Designing a nanobody against a cyanobacterial plasmid stabilization protein

How can a binder cover an oily surface that has charged groups scattered around it? That is the problem posed by this site on a plasmid stabilization system protein from Cyanophyceae, where helices and a stretch of strand present leucine, valine and aromatic side chains among acids and arginines. All binding effects described here, and the structures behind them, are computed rather than measured.

Target sequence: MGTYSFSDAALADLETISVSLSEINPDLAIRFFEKVRDKCRQFAQFPNMGKNYSHIKTNLRGLIVENHIIFYFPRPDGIDIVRIINGYRDLESLNI

Starting nanobody sequence: EVQLVESGGGLVQAGGSLGLSCSASGLTLPDFFSGWYRQAPGKQREFVARIFPLGGTIYADTVKGRFTISRDNAKNTVYLQMNSLKPEDTAVYYCSSLTYFFKLYWGQGTLVTVSS

Here is the predicted structure of the unmutated complex.
């Protein structure tokens, strides 16, 4: 069974997203987190399933939940999530 | 096992104030966000307020300016200060907590009755 973790930066990203979603509809934030949890569990079992983003940072991968990319580094036994970024807006500002 | 226990509910006259608290036990780390919902008889449960780990807060439009959510991380306790209460605020108030592993917990609720 694979494990996953969130960096402090990823948790801050999640808070920013949850504030935005909660301003629209508080239940949207809860549903988004349920999807994040389900995808993280899935990718923790198959850490190399995500799209390759090695051009940004060595060994970086990403998976998509709705309009966000969850960036992570794979481990043999799971994934380490480092950022959660809104789609195609500005990947050049990514600080990993 | 995480348990959320509300307290502070009761009967208050319109225009008055009441403070609610929600104590969490069984938590090994802070929740990701906490909040309050309420449900009046015969109505759907509605959002009241939410507080985030970095101090951000969100309020339903119906309570903005009258209610204040706050948190004491050392005590694992979330508070709802309710001022300028109206009969329409009468409801069972539930606290909620979303943990870092995204499990949502609810309290059993505390009744607030606002009389005219």
């Amino acid at each position: 069974m694979g494990t996953y973790s969130f960096s402090d930066a990823a948790l801050a990203d999640l808070e920013t997203i949850s504030v935005s979603l909660s301003e629209i509809n508080p239940d949207l934030a809860i549903r988004f987190f349920e999807k994040v949890r389900d995808k993280c569990r899935q990718f923790a079992q198959f850490p190399n399933m995500g799209k390759n983003y090695s051009h940004i940072k060595t060994n970086l991968r990403g998976l998509i939940v709705e309009n966000h990319i969850i960036f992570y580094f794979p481990r043999p036994d799971g994934i380490d999530i480092v950022r959660i970024i809104n789609g195609y807006r500005d990947l050049e500002s990514l600080n990993i | 096992e995480v348990q959320l226990v509300e307290s502070g509910g009761g009967l208050v006259q319109a225009g008055g104030s009441l403070g609610l608290s929600c104590s969490a036990s069984g938590l090994t780390l802070p929740d990701f966000f906490s909040g309050w919902y309420r449900q009046a008889p015969g109505k759907q449960r509605e959002f009241v307020a939410r507080i985030f780990p970095l101090g951000g807060t969100i309020y339903a439009d119906t309570v903005k300016g009258r209610f204040t959510i706050s948190r004491d991380n050392a005590k694992n306790t979330v508070y709802l200060q309710m001022n300028s209460l109206k009969p329409e605020d009468t409801a069972v108030y539930y606290c909620s907590s979303l943990t870092y592993f995204f499990k949502l917990y609810w309290g059993q609720g505390t009744l607030v009755t606002v009389s005219s």

Residues are numbered sequentially along each chain, without an antibody numbering scheme. CDR1, CDR2 and CDR3 are the nanobody's binding loops. Each variant is made from, and compared with, the best design so far, called the parent sequence.

1. What happens on changing R to L at position 50? In CDR2, the arginine hydrogen-bonds to target S22 and the backbone of target P26. The variant is expected to bind about as well as the parent sequence and is not kept. The nanobody shifts, and the leucine rests against target F33. New nonpolar contact may compensate for the lost hydrogen bonds.

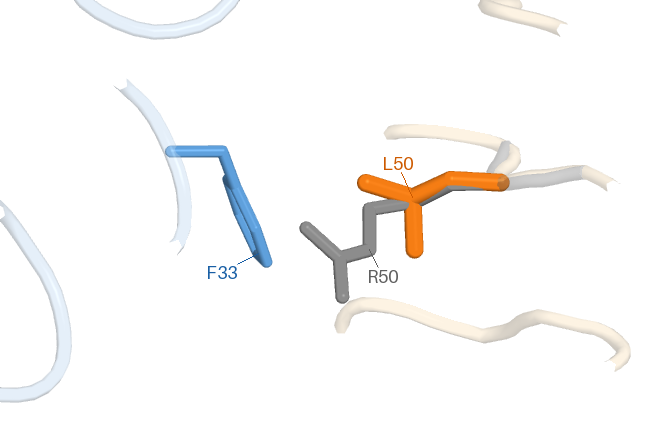
R to L at position 50 beside target F33, with the old binder laid onto the new pose, the old side chain gray, the new one orange and the target blue. Here and below, any dashes link polar atoms that lie close in one sampled model; some don't hold up in repeat predictions, and the text doesn't count them.

2. What does F to S at position 101 do? This CDR3 phenylalanine only grazes target R37. The variant is expected to be a stronger binder and becomes the parent sequence. The backbone of S101 hydrogen-bonds to target Y4 on the strand. In the shifted pose, binder F33 reaches target L11 and L14, and binder F47 moves from target P26 to I30. Removing a bulky, little-used ring probably lets the loop approach the strand.

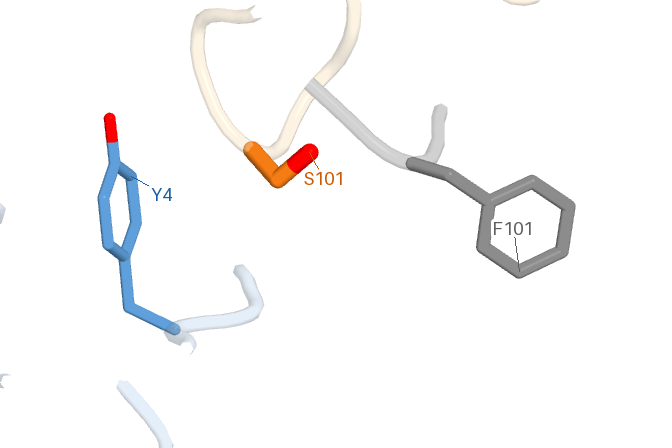
F to S at position 101 beside target Y4, with the old binder laid onto the new pose.

3. How does F to H at position 52 fare? The CDR2 phenylalanine lies against target E15, S18 and F33. A much weaker binder is expected, and the edit is dropped. The variant cannot be placed reliably on the target, so its contacts are unknown. Histidine is smaller and more polar, and may be a poor substitute next to the target's phenyl ring.

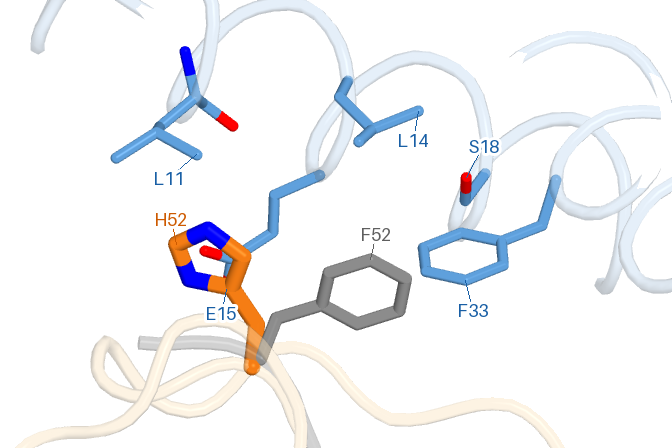
F to H at position 52, laid onto the earlier pose, with target L11, L14, E15, S18 and F33.

4. What follows from F to L at position 102? This CDR3 residue contacts target Y4, F6, F33 and R37, while its backbone hydrogen-bonds to target R41. The variant is expected to be a far weaker binder, so F102 stays. In a shifted pose, leucine loses target Y4 and gains V36, and its backbone bond moves to target R37. This aromatic cluster seems to suit a broad, flat ring better than a branched side chain.

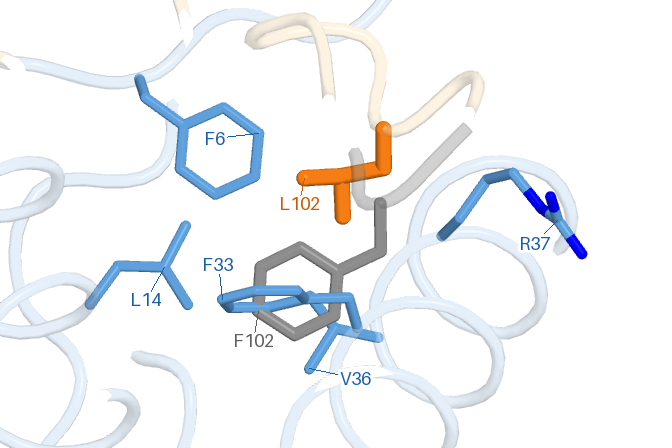
F to L at position 102 among target F6, L14, F33, V36 and R37, with the old binder laid onto the new pose.

5. What is the effect of S to Y at position 101? The serine bonds through its backbone to target Y4. This variant is expected to be a weaker binder and is set aside. Tyrosine merely brushes target Y4 and R37, the hydrogen bond disappears, and binder F33 leaves target L11 and L14. Restoring a large ring appears to undo the fit that serine allows.

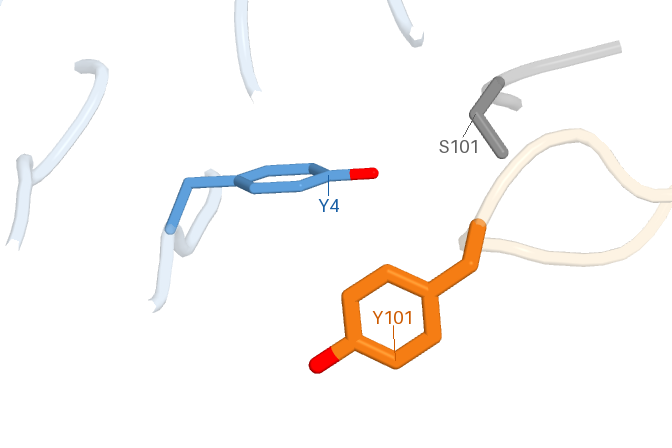
S to Y at position 101 beside target Y4, with the old binder laid onto the new pose.

6. What about S to M at position 101? The starting point is again serine's backbone bond to target Y4. The expectation is a much weaker binder, and serine is retained. Methionine preserves that bond and adds side-chain contact with target Y4, but binder F102 loses its bond to target R41, and binder D61 loses contact with target P26. The longer side chain may disturb its neighbor in the loop.

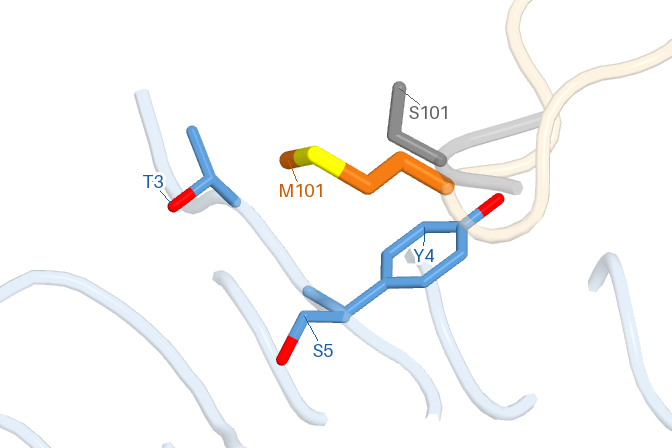
S to M at position 101 alongside target T3, Y4 and S5.

7. How does L to I at position 98 affect binding? This CDR3 leucine sits against target F33. The variant is expected to be a stronger binder, and the edit is carried forward. Isoleucine touches the same residue, so the contacts do not explain the gain. Its branch lies closer to the backbone, which might improve the local fit or steady the base of the loop.

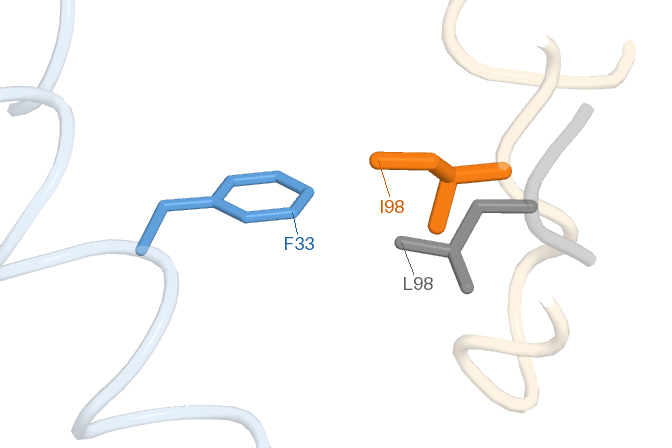
L to I at position 98 beside target F33.

8. What comes of S to D at position 101? In the new parent sequence, serine still makes its backbone bond to target Y4. A far weaker binder is expected, and the edit is discarded. Aspartate has only glancing contact with target Y4, R37 and R41, forming no salt bridge with either arginine, and the pose shifts. A charge partly removed from water without a partner is costly, which may add to the loss of the hydrogen bond.

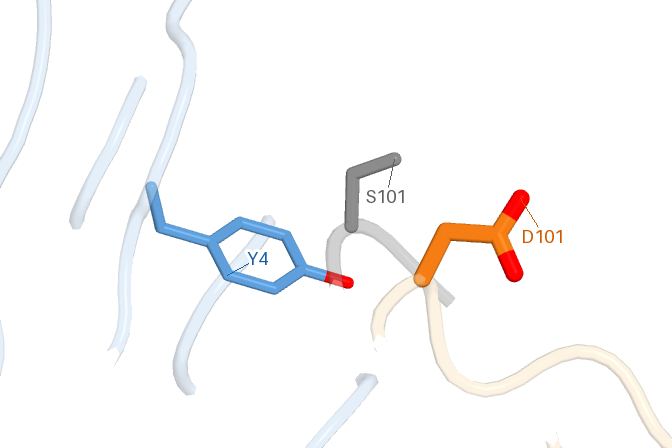
S to D at position 101 near target Y4.

9. What does F to L at position 102 do with binder I98 in place? The phenylalanine now contacts target Y4, F6, F33, V36 and R37, with a backbone bond to target R41. The variant is again expected to be a much weaker binder and is not kept. Leucine holds the other partners but loses target Y4 and R41, and the nanobody shifts. The repeat supports the inference that shape matters here as well as hydrophobicity.

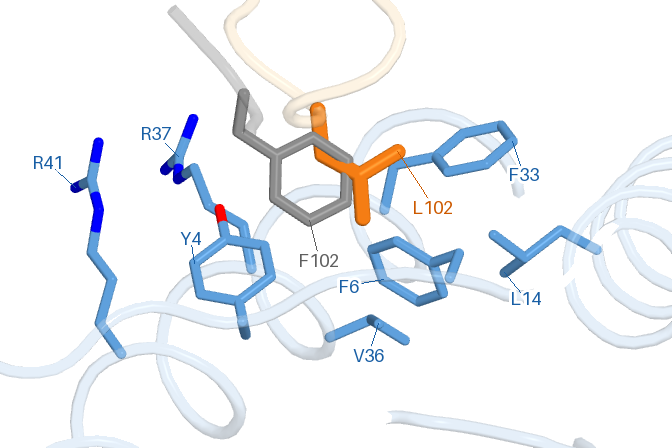
F to L at position 102 among target Y4, F6, L14, F33, V36, R37 and R41.

10. What happens with G to N at position 56? The backbone of this CDR2 glycine hydrogen-bonds to target E15. Expected binding is essentially unchanged, and the parent sequence stands. Asparagine also bonds to target E15 and adds contact with V19. As the pose adjusts, binder F32 gains contacts while binder F33, F47 and F52 lose some, so gains and losses may cancel.

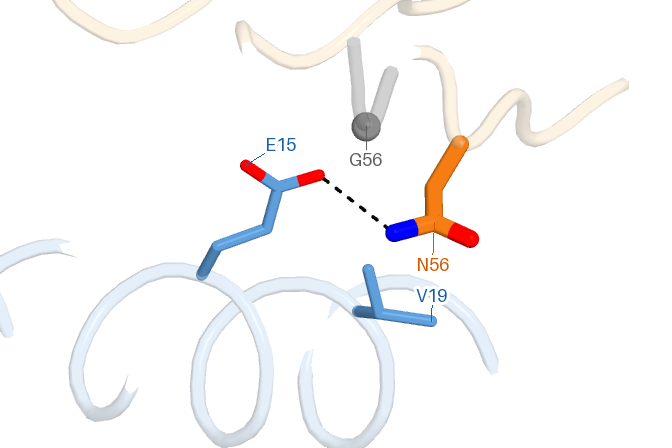
G to N at position 56 beside target E15 and V19.

11. How does G to I at position 56 compare? Glycine's contact is still the backbone bond to target E15. This variant is expected to be a far weaker binder, so glycine remains. Isoleucine reaches target V19 in a shifted pose but makes no bond to target E15. Since asparagine also touches that valine and shifts the pose, the likely difference is the missing hydrogen bond, perhaps with strain from the branched side chain.

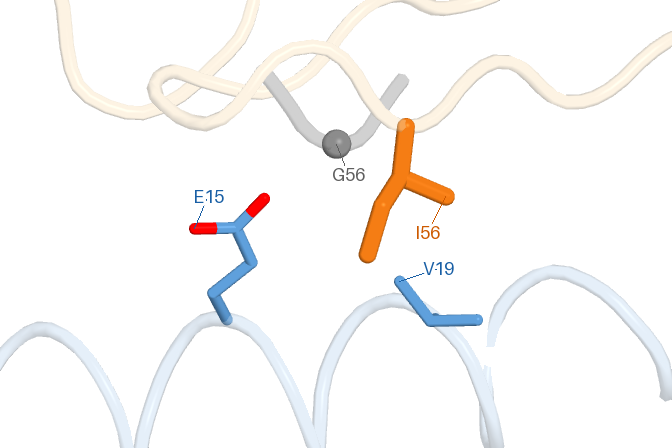
G to I at position 56 beside target E15 and V19.

12. What results from S to L at position 101? Serine links the CDR3 backbone to target Y4. The expected result is a much weaker binder, and the edit is dropped. Leucine leans on target Y4 without the hydrogen bond, and the nanobody moves, separating binder F47 from target I30 and binder F52 from target F33. Added nonpolar bulk apparently cannot replace the fit of a small residue.

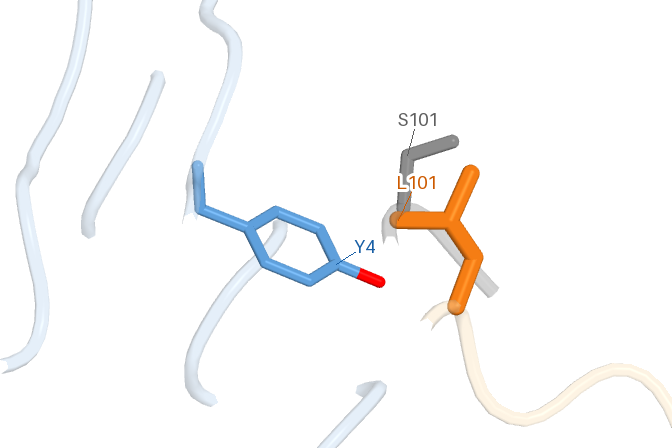
S to L at position 101 near target Y4.

13. What is the effect of P to R at position 53? This CDR2 proline makes only faint contact with target E15. A stronger binder is expected, and the variant becomes the parent sequence. Arginine forms a salt bridge with target D8 and lies against target L11. Its charged tip and long hydrocarbon stem suit an acid beside a leucine, and probably outweigh the contacts lost between binder D61 and target P26 and between binder F102 and target V36.

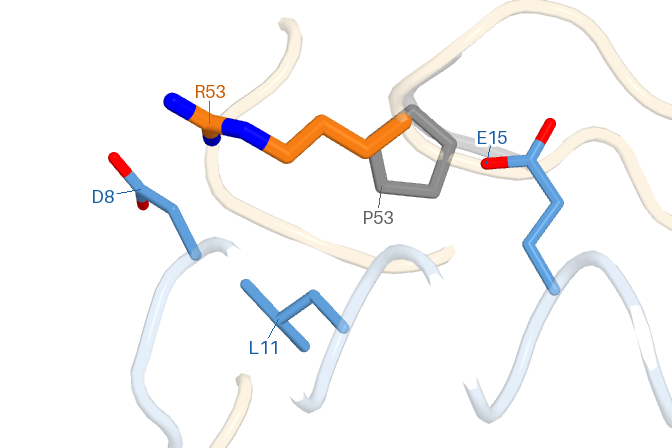
P to R at position 53 with target D8, L11 and E15.

14. How does I to E at position 58 fare? The CDR2 isoleucine covers target V19 and S22. The variant is expected to be a much weaker binder and is set aside. No dependable binding arrangement emerges, so there are no new contacts to interpret. Glutamate would put a charge against the target's valine and might also be repelled by nearby target E23.

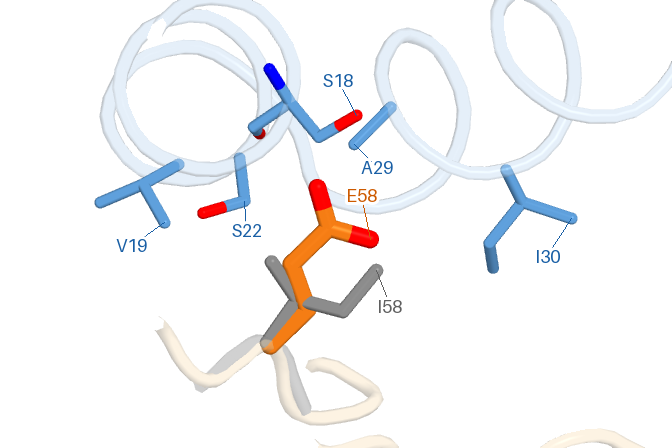
I to E at position 58, laid onto the earlier pose, with target S18, V19, S22, A29 and I30.

15. What follows from R to G at position 53? The arginine pairs with target D8 and touches target L11. A far weaker binder is expected, so R53 stays. Glycine loses both contacts and scarcely reaches target E15, while binder F33 slips off target L11 and L14. Like proline, glycine offers the target's acid no charged partner, and its flexibility may also loosen the loop.

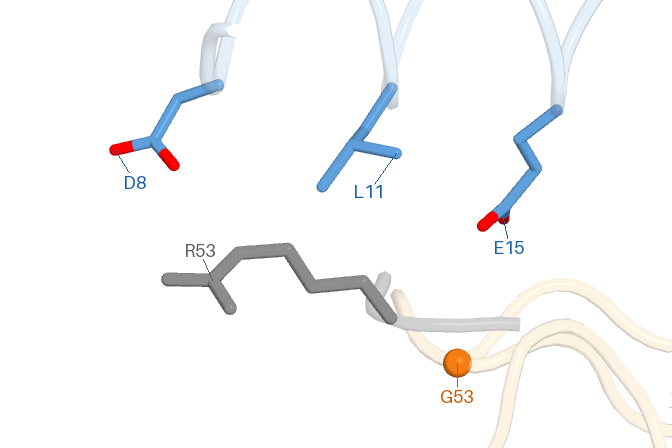
R to G at position 53 with target D8, L11 and E15.

16. What does S to K at position 101 do? Serine's contact remains its backbone bond to target Y4. The variant is expected to be a much weaker binder and is discarded. Lysine keeps the bond and no other contacts change, leaving the loss unexplained by the contacts. Its length, or its positive charge near target R37 and R41, could be responsible.

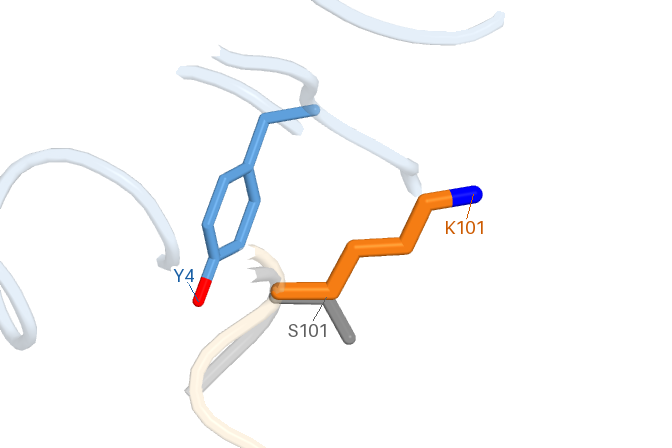
S to K at position 101 near target Y4.

17. What comes of Y to S at position 100? This CDR3 tyrosine rests against target L11. The expectation is a far weaker binder, and tyrosine is retained. Serine finds no lasting contact with the target, and in the shifted pose binder F33 loses target L11 and L14 while binder F32 picks them up. The large ring probably helps cover the target's leucine and hold the nanobody in position.

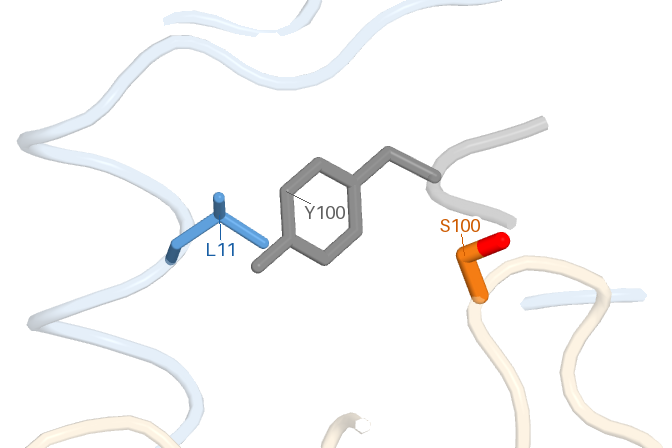
Y to S at position 100 near target L11.

The best design overall is the variant from paragraph 13, which combines F to S at position 101, L to I at position 98 and P to R at position 53. It is expected to be a much stronger binder than the starting nanobody, and its interface is predicted with confidence.

Final nanobody sequence: EVQLVESGGGLVQAGGSLGLSCSASGLTLPDFFSGWYRQAPGKQREFVARIFRLGGTIYADTVKGRFTISRDNAKNTVYLQMNSLKPEDTAVYYCSSITYSFKLYWGQGTLVTVSS

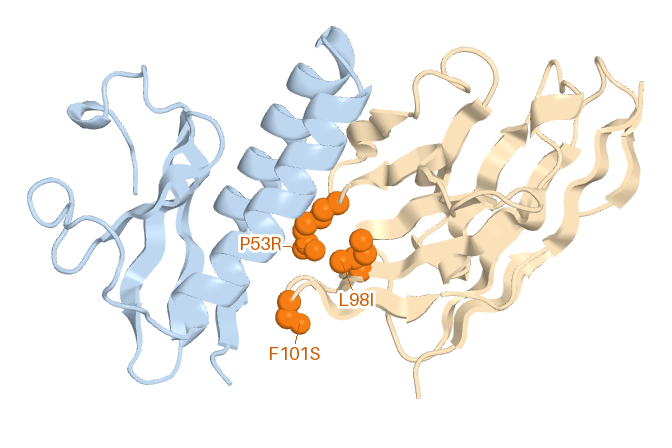
The whole final complex, with the target pale blue, the binder pale orange and the side chains that differ from the start as orange spheres.

The predictions favor a binder that covers the target's nonpolar center with aromatic and branched side chains. Binder F33, F52, I98 and F102 converge on target F33, and binder F102 also reaches the strand's aromatic residues. Binder Y100 covers target L11, binder I58 covers target V19, and framework F47 meets target I30. Isoleucine is preferred to leucine at position 98, whereas position 50 accepts arginine or leucine about equally in the starting design.

Around that center, the predictions favor well-placed polar contacts: arginine at binder position 53 to pair with target D8, backbone bonds from binder positions 54 to 56 to target E15, and backbone bonds from binder S101 and F102 to target Y4 and R41, respectively. Position 56 does about equally well with glycine or asparagine. Position 101 does best with small, uncharged serine, and keeping its backbone bond is not enough to rescue a longer side chain.

The binder edits that the predictions argue against are bulk or charge at 101, leucine at 102, histidine at 52, serine at 100, glycine at 53, isoleucine at 56 and glutamate at 58.